Designing a minibinder against an Enterobacteriaceae DUF3131 protein

A mostly helical patch of protein surface poses a particular chemical problem. Its backbone hydrogen bonds are largely spoken for, so a binder must work mainly with side chains, covering greasy ones without stranding their polar and charged neighbors. Here the patch belongs to a DUF3131 domain-containing protein from Enterobacteriaceae, and the binder is a three-helix minibinder of 69 residues. All structures and binding effects described here are computed, and none is measured.

The target sequence is: GARVAWQYYVNNTQPNGLANAHDGEPWLSLWSVGSYLFAVVAAEQLHIVTAAEGDERIAAALFTLGQLPLNAQGLPAAQYHADTLHILGNPDSSAIGMGRLLTALQTLLWRYPQHAAAVRDLFNQWRVGALISNSPASQAAAPLHHWALA

The starting binder sequence is: FEVELRMARQTLEALQKNPDASSPNVLIIIRFFINLLKRIIEMTDSPAQRREAESLLRQFEAIYRRLSQ

Backbone model:
């Protein structure tokens, strides 16, 4: 259950504060980052982690999200190398991944006043409207994680 | 909520410039903004922000209904 899902993130969080997309694989996707953020919120709510640990993990993730190289449209790419944060493969963004990530960030914004400024900085940095330009859905397979239903 | 409203305005403008954008990806983004705007309406203390969010919400919902046929 909840502790098994959380143990995955304990085992797969990079030093930069973002989680790998799959166990032992050194890449991440926008979907997986969104799912990680939901998992942190859930773990705090279930008392699997302390509020201080949750806060630290959220702060590290938000800082690293602000460092992601953006594609020519001003959006995060669908996938990155987990440790170097170089764009992995096609620089196009992913509406599915961005939808997941934006929803997670919105949750952080409204639940954690101390993180609201960092989230809004990301909203200001990213050109979300560019997702409308008929880009095809990301070809990267992101696992559907049910953990972050909140 | 000025940042959120600016993001919503810019995205609505993109939707209006691309009226044939009908992919499932567009619907995901529209759904995000519908939920964002509903939350702003619930939480804001600013009548001006509430009025703008309500206007934007109606427009996103109309586009969503058209595209989800």
């Amino acid at each position: 259950g909840a502790r098994v899902a959380w143990q995955y993130y304990v085992n797969n969080t990079q030093p930069n504060g973002l989680a790998n997309a799959h166990d032992g694989e050194p890449w991440l996707s926008l979907w997986s980052v969104g799912s990680y953020l939901f998992a942190v919120v859930a773990a705090e709510q279930l008392h699997i982690v302390t509020a201080a640990e949750g806060d630290e993990r959220i702060a590290a993730a938000l800082f690293t999200l602000g460092q992601l190289p953006l594609n020519a449209q001003g959006l995060p790419a669908a996938q990155y190398h987990a440790d170097t944060l170089h764009i992995l493969g096609n620089p196009d963004s992913s509406a599915i991944g961005m939808g997941r990530l934006l929803t997670a960030l919105q949750t952080l914004l409204w639940r954690y006043p101390q993180h609201a400024a960092a989230v809004r900085d990301l909203f200001n940095q990213w050109r979300v409207g560019a997702l409308i330009s008929n880009s095809p859905a990301s070809q990267a397979a992101a696992p559907l994680h049910h953990w972050a239903l909140a | 909520f000025e940042v959120e409203l600016r993001m919503a305005r810019q995205t609505l403008e993109a939707l209006q410039k691309n009226p044939d954008a009908s992919s499932p990806n567009v619907l995901i983004i529209i759904r995000f903004f519908i939920n964002l705007l509903k939350r702003i309406i619930e939480m804001t203390d600013s009548p001006a922000q509430r009025r703008e969010a309500e206007s934007l919400l109606r427009q996103f919902e109309a586009i969503y209904r058209r595209l989800s046929q």

Each round mutates the baseline, meaning the best design so far, and is judged against it. Mutations are always in the binder, which initially meets the target through helices 1 and 2.

Round 1 makes Leu36Tyr in helix 2, where the leucine rests against target Gln106. The variant is predicted to bind far worse, and the model cannot place it reliably on the target. A long, rigid ring with a hydroxyl tip may simply not fit the space leucine occupies.

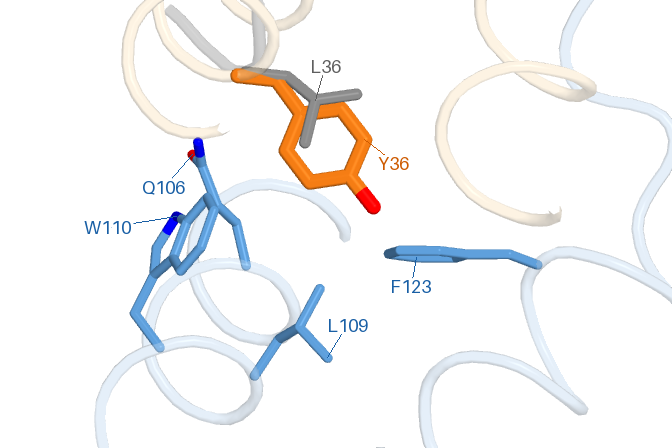
Leu36Tyr near target Gln106, Leu109, Trp110 and Phe123, with the old side chain gray, the new one orange and target residues blue. Dashes in these pictures mark polar contacts in a single prediction; the text goes by what most predictions agree on, which may be fewer bonds.

Round 2 tries Phe1Tyr + Leu36Val. The N-terminal phenylalanine grazes target Arg120, and Leu36 lies against target Gln106. The prediction is about level, so the baseline stands. Both new residues keep those contacts, although binder Met43 loses target Trp110. Position 36 seems to accept a smaller aliphatic group more readily than a ring.

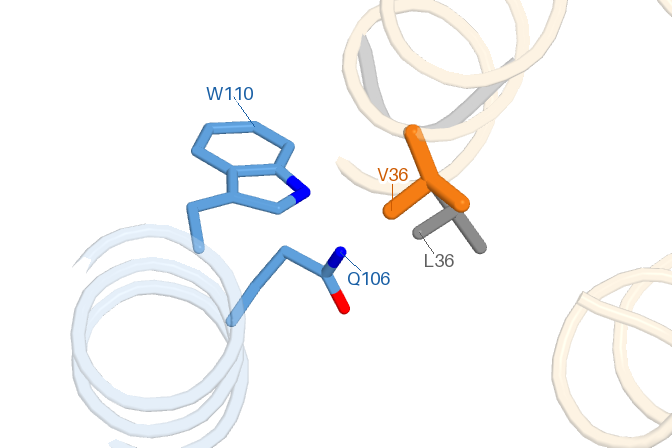
Leu36Val beside target Gln106 and Trp110.

Round 3 brings Asn25Met + Ile29Gln to helix 2, where Asn25 contacts target Ala95 and Ile29 meets target Leu131 and Ile132. The pair comes out far behind in the prediction, with no dependable bound structure. Pressing a polar amide against two greasy side chains is a plausible cost, but the longer methionine could also be responsible.

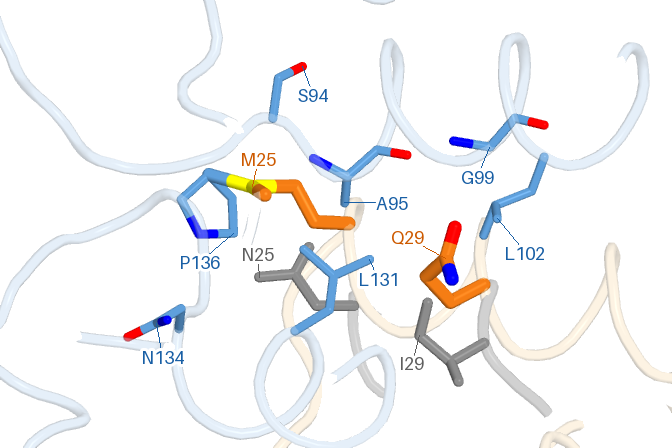
Asn25Met + Ile29Gln among target residues including Ala95, Leu102 and Leu131.

Round 4 tests Met7Arg, replacing a helix 1 residue that nestles against target Phe123 and Val128. By the model, this variant is far less likely to bind, and its placement is uncertain. Arginine is long and flexible like methionine, but its charged tip probably gives up water without finding a partner on this hydrophobic surface.

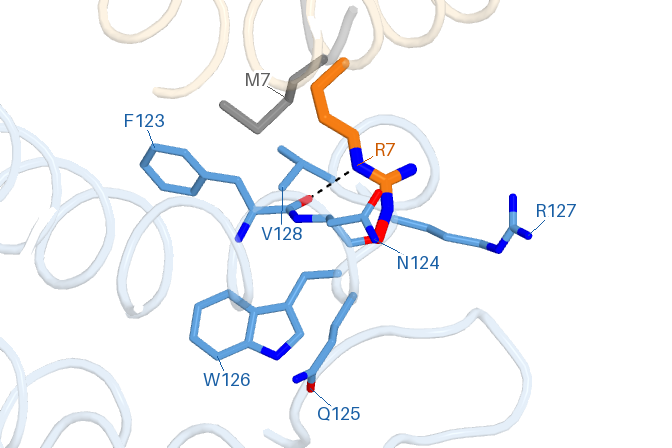
Met7Arg with target residues including Phe123, Trp126 and Val128.

Round 5 combines Val3Gln + Met43Phe. Val3 sits against target Arg120 and Asn124, while Met43, on helix 2, leans on target Trp110. Together they are predicted to diminish binding greatly, and no trustworthy arrangement emerges. One swaps a compact nonpolar group for an amide and the other a pliable chain for a stiff ring; either could spoil the fit.

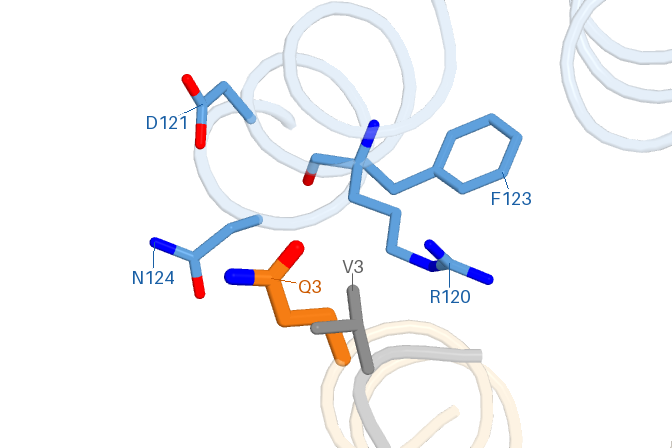
Val3Gln near target Arg120, Phe123 and Asn124.

Round 6 introduces Glu4Arg + Leu15Ile in helix 1. Glu4 forms a salt bridge with target Arg120 and also touches target Leu109 and Phe123; Leu15 covers target Ile132. The design is predicted to bind much worse and has no reliable docked position. The likelier culprit is the charge reversal, which turns attraction to Arg120 into repulsion, though the isoleucine is not tested separately.

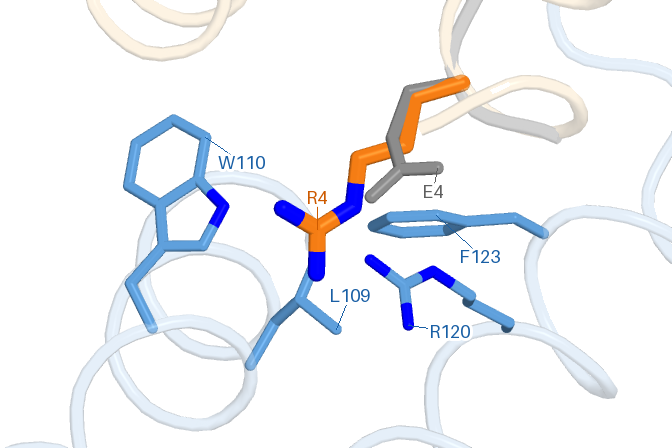
Glu4Arg, laid onto the earlier design's pose, with target Leu109, Trp110, Arg120 and Phe123.

Round 7 makes Pro24Glu + Arg31Glu, at two helix 2 positions without a steady hold on the target. This pair comes out ahead in the prediction and becomes the baseline. The binder shifts on the target, Glu24 just reaches target His145, and Glu31 makes no lasting contact. So little contact does not explain the gain. A more negative binder or an altered start to helix 2 might contribute.

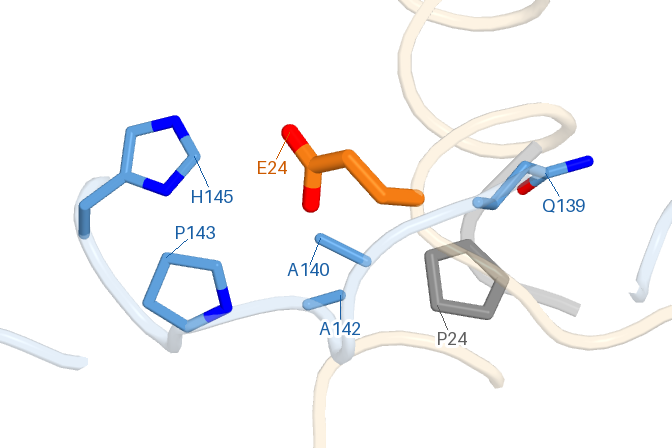
Pro24Glu near target Gln139, Pro143 and His145.

Round 8 pairs Ala14Leu + Leu36Ala. Ala14 in helix 1 lies close against target Gly129 and Ile132, and Leu36 now touches both target Gln106 and Trp110. The variant falls far behind in the prediction, and the model finds no convincing complex. Glycine lets a neighboring helix come very close, so leucine may crowd that spot, while alanine at 36 may leave a gap.

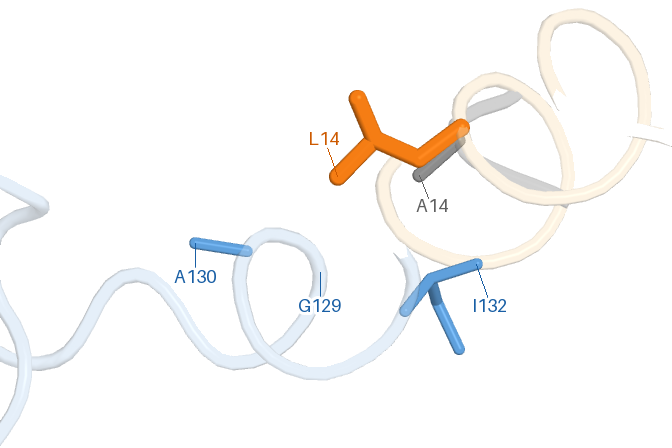
Ala14Leu, laid onto the earlier design's pose, facing target Gly129, Ala130 and Ile132.

Round 9 tries Ile28Leu + Arg39Tyr in helix 2. Ile28 fits against target Ile96 and Gly99, and Arg39 lies on target Trp110. Binding is predicted to be far worse. The binder moves, and Leu28 only brushes Ile96, while Tyr39 still contacts Trp110. Isoleucine's branching may suit its spot better, or the tryptophan's ring may prefer a cation nearby; the pairing leaves this open.

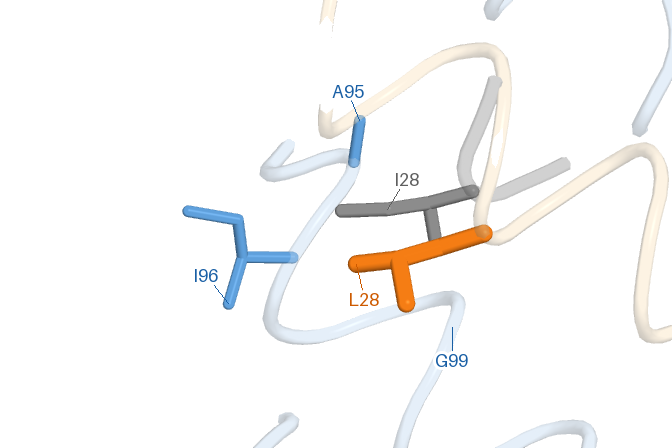
Ile28Leu opposite target Ala95, Ile96 and Gly99.

Round 10 makes Val3Ala + Ala21Val. Val3 contacts target Arg120 and Asn124, and Ala21, in the loop between helices 1 and 2, skims target Ile132. The model finds this design less likely to bind. Ala3 keeps Arg120 but no longer reaches Asn124, and Val21 still only skims Ile132. The shortened side chain at position 3 is the more visible loss.

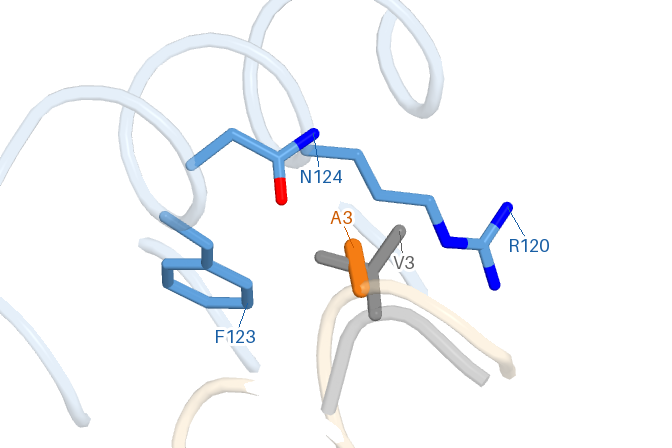
Val3Ala with target Arg120, Phe123 and Asn124.

Round 11 tests Thr11Val + Asn25Gly. Thr11 in helix 1 touches target Gly129 and Ile132, and Asn25 now meets target Ala95 and Gln139. The pair is predicted to boost binding and is carried forward. Val11 settles against target Val128 and Ile132, Gly25 lightly touches target Ala95 and Ile96, and binder Glu24 gains contact with Ile96. Valine has threonine's shape with a methyl in place of the hydroxyl, which should suit these greasy neighbors. Glycine may let helix 2 approach more closely, so neither earns sole credit.

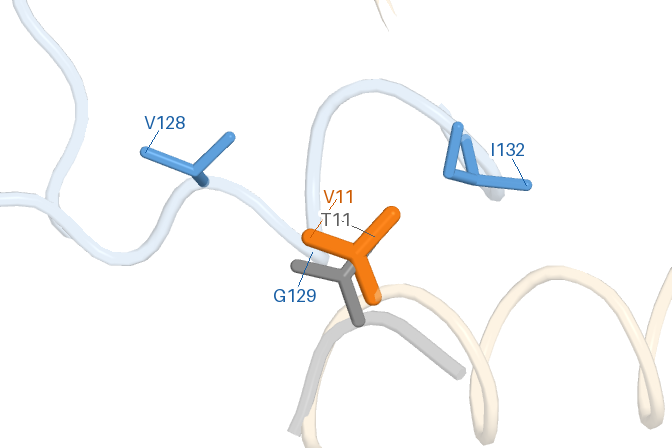
Thr11Val beside target Val128, Gly129 and Ile132.

Round 12 returns to Ala21Val, this time alone, at the loop position that grazes target Ile132. It is predicted to bind better and joins the baseline. Val21 now rests on the target loop at Ser133 and Asn134. Binder Phe32 gains target Phe123 and a backbone hydrogen bond with target Gln106 while losing target Thr103, and binder Ile28 releases target Ile96. The extra bulk appears to extend the interface and reseat helix 2. This points toward Val3Ala as the problem in round 10, although the baseline has changed since then.

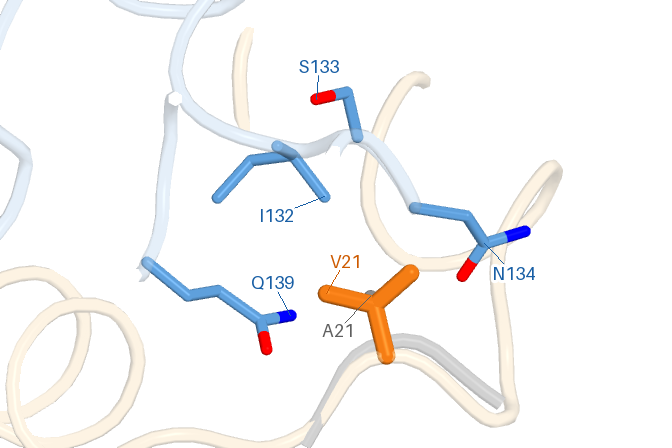
Ala21Val with target Ile132, Ser133, Asn134 and Gln139.

Round 13 introduces Arg6Lys + Leu67Lys. Arg6 in helix 1 hydrogen-bonds to target Asn124, whereas Leu67 in helix 3 has no regular target contact. The prediction is essentially unchanged, and the baseline stays. Neither lysine engages the target steadily, which suggests that the lost hydrogen bond is worth little, perhaps because water can replace it.

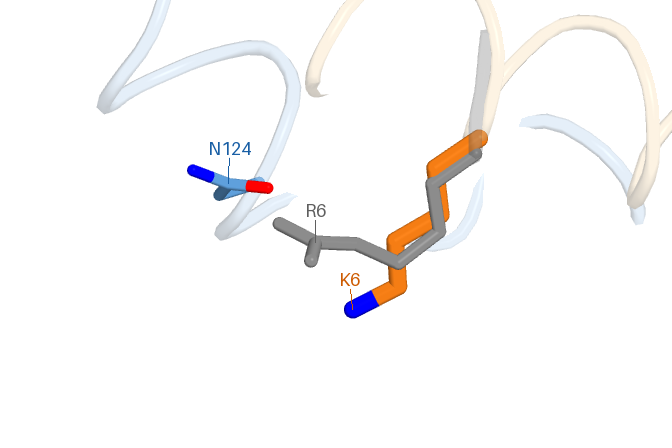
Arg6Lys near target Asn124.

Round 14 makes Ile29Val, removing a single carbon from a side chain that sits against target Leu131. It comes out behind in the prediction. Val29 makes only glancing contact with target Ala95, Gly99 and Leu131, and binder Leu36 loses target Trp110. Valine is just as nonpolar in character, so the likely issue is reach: isoleucine fills this space more completely.

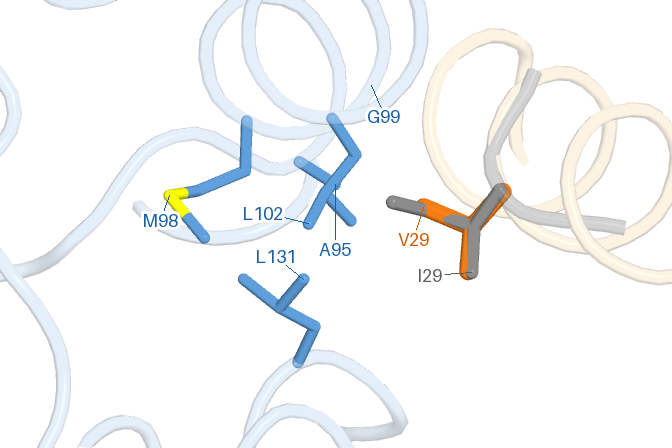
Ile29Val among target Ala95, Met98, Gly99, Leu102 and Leu131.

Round 15 combines Met7Phe + Gly25Gln. Met7 lies against target Phe123 and Val128, and Gly25 just touches target Ala95 and Ile96. The combination is predicted to diminish binding sharply. Phe7 keeps methionine's partners and adds target Leu102, and Gln25 contacts Ile96, but binder Glu4 loses Phe123 and binder Glu24 loses Ile96. Either larger residue may prop the surfaces apart, a reminder that new contacts can displace existing ones.

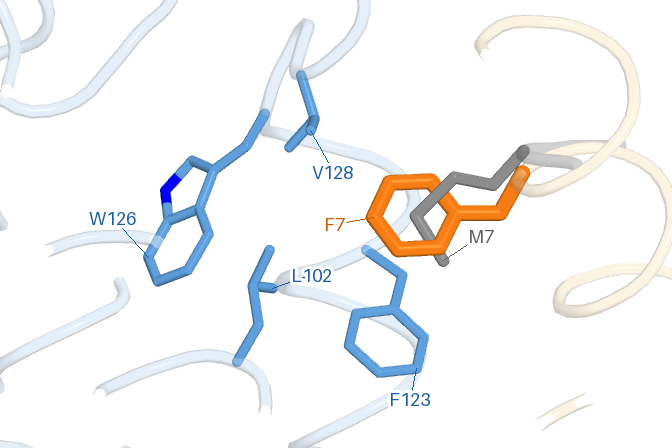
Met7Phe with target Leu102, Phe123, Trp126 and Val128.

Round 16 tries Leu15Trp + Asn18Trp. Leu15 covers target Ile132, and Asn18 in the binder's loop brushes target Ile132 and Asn134. The variant is predicted to bind worse. Trp15 stays on Ile132, and Trp18 reaches target Ser133 and Asn134. Elsewhere some contacts form, but binder Phe32 gives up target Phe123 and its hydrogen bond with target Gln106, and binder Leu36 leaves target Trp110. The large rings may undo the seating of helix 2 reached in round 12.

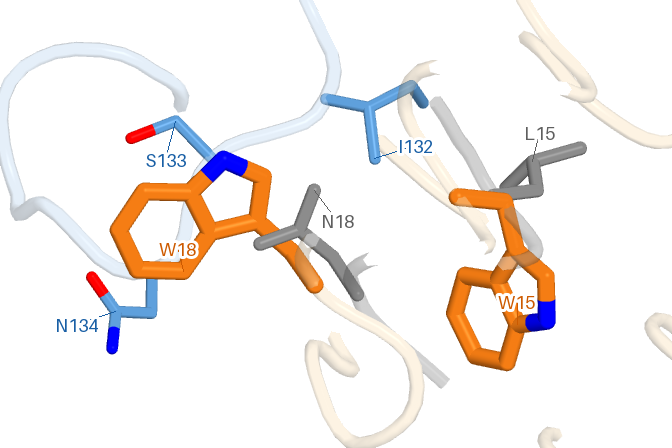
Leu15Trp + Asn18Trp near target Ile132, Ser133 and Asn134.

Round 17 makes Val11Glu + Ile28Arg. Val11 sits on target Val128 and Ile132, and Ile28 on target Gly99. By the model, the result is much less likely to bind, with no credible placement. Both mutations put a charge into close nonpolar packing, where shedding water is probably expensive, and either might be enough.

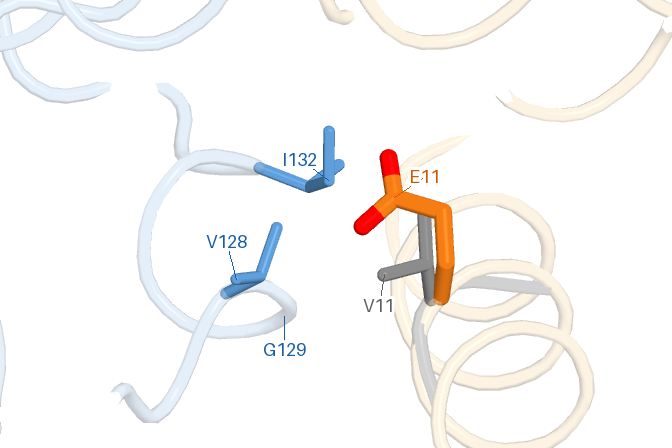
Val11Glu, laid onto the earlier design's pose, with target Val128, Gly129 and Ile132.

Round 18 tests Asn35His, at a helix 2 position that only grazes target Gln106. The prediction holds about steady, so the baseline is kept. His35 touches Gln106 just as lightly, and binder Val3 picks up target Phe123. The position is probably too peripheral for this polar exchange to matter.

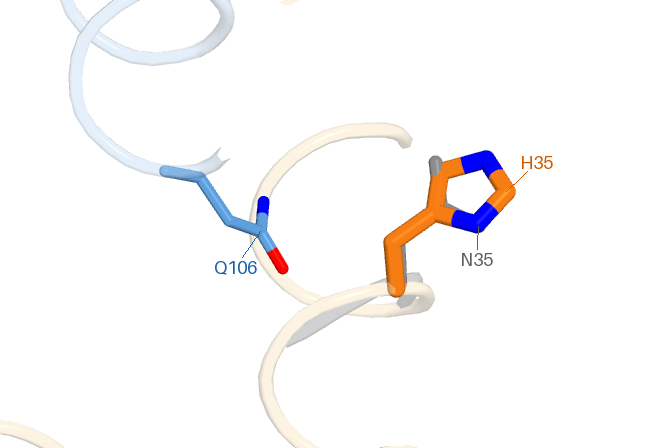
Asn35His beside target Gln106.

The best design overall is the round 12 baseline, carrying Thr11Val + Ala21Val + Pro24Glu + Asn25Gly + Arg31Glu. It is predicted to bind far better than the starting design, and the model is confident of its interface.

Its sequence is: FEVELRMARQVLEALQKNPDVSSEGVLIIIEFFINLLKRIIEMTDSPAQRREAESLLRQFEAIYRRLSQ

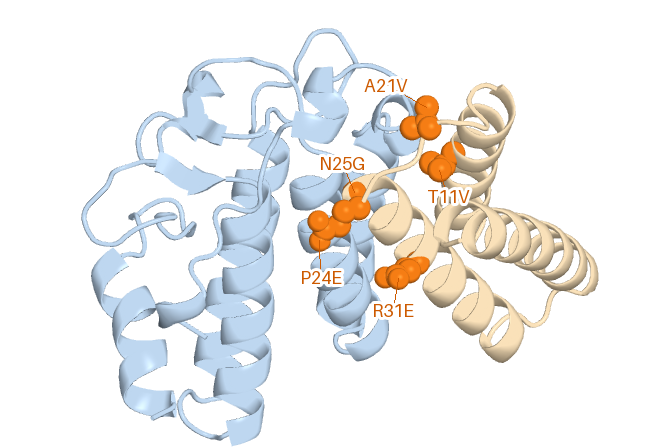
The final complex, with the target pale blue, the binder pale orange and side chains that differ from the start as orange spheres.

For this target, the predictions favor closely fitted nonpolar side chains across the surface formed by its Leu102, Phe123, Val128, Leu131 and Ile132. Helix 1 of the binder supplies a flexible Met7, a compact Val11, a small Ala14 opposite target Gly129, and Leu15. Helix 2 supplies Ile28 over target Gly99, a full-length Ile29 against target Leu131, and Phe32, which stays aromatic in every variant. Position 36 suits a medium aliphatic residue, with binder Arg39 and Met43 nearby on target Trp110.

Around this core, the predictions favor Val3 and an acidic Glu4 facing target Arg120, valine at 21 against the target loop, glycine at 25, and glutamates at 24 and 31. Of these, only Val21 is tested alone. Binder positions 1, 6, 35 and 67 tolerate the changes tried. The designs predicted to fare worst include those with charges in the nonpolar core, a positive residue facing target Arg120, or added bulk at binder positions 7, 14, 25 and 36, where the surfaces already seem to meet closely.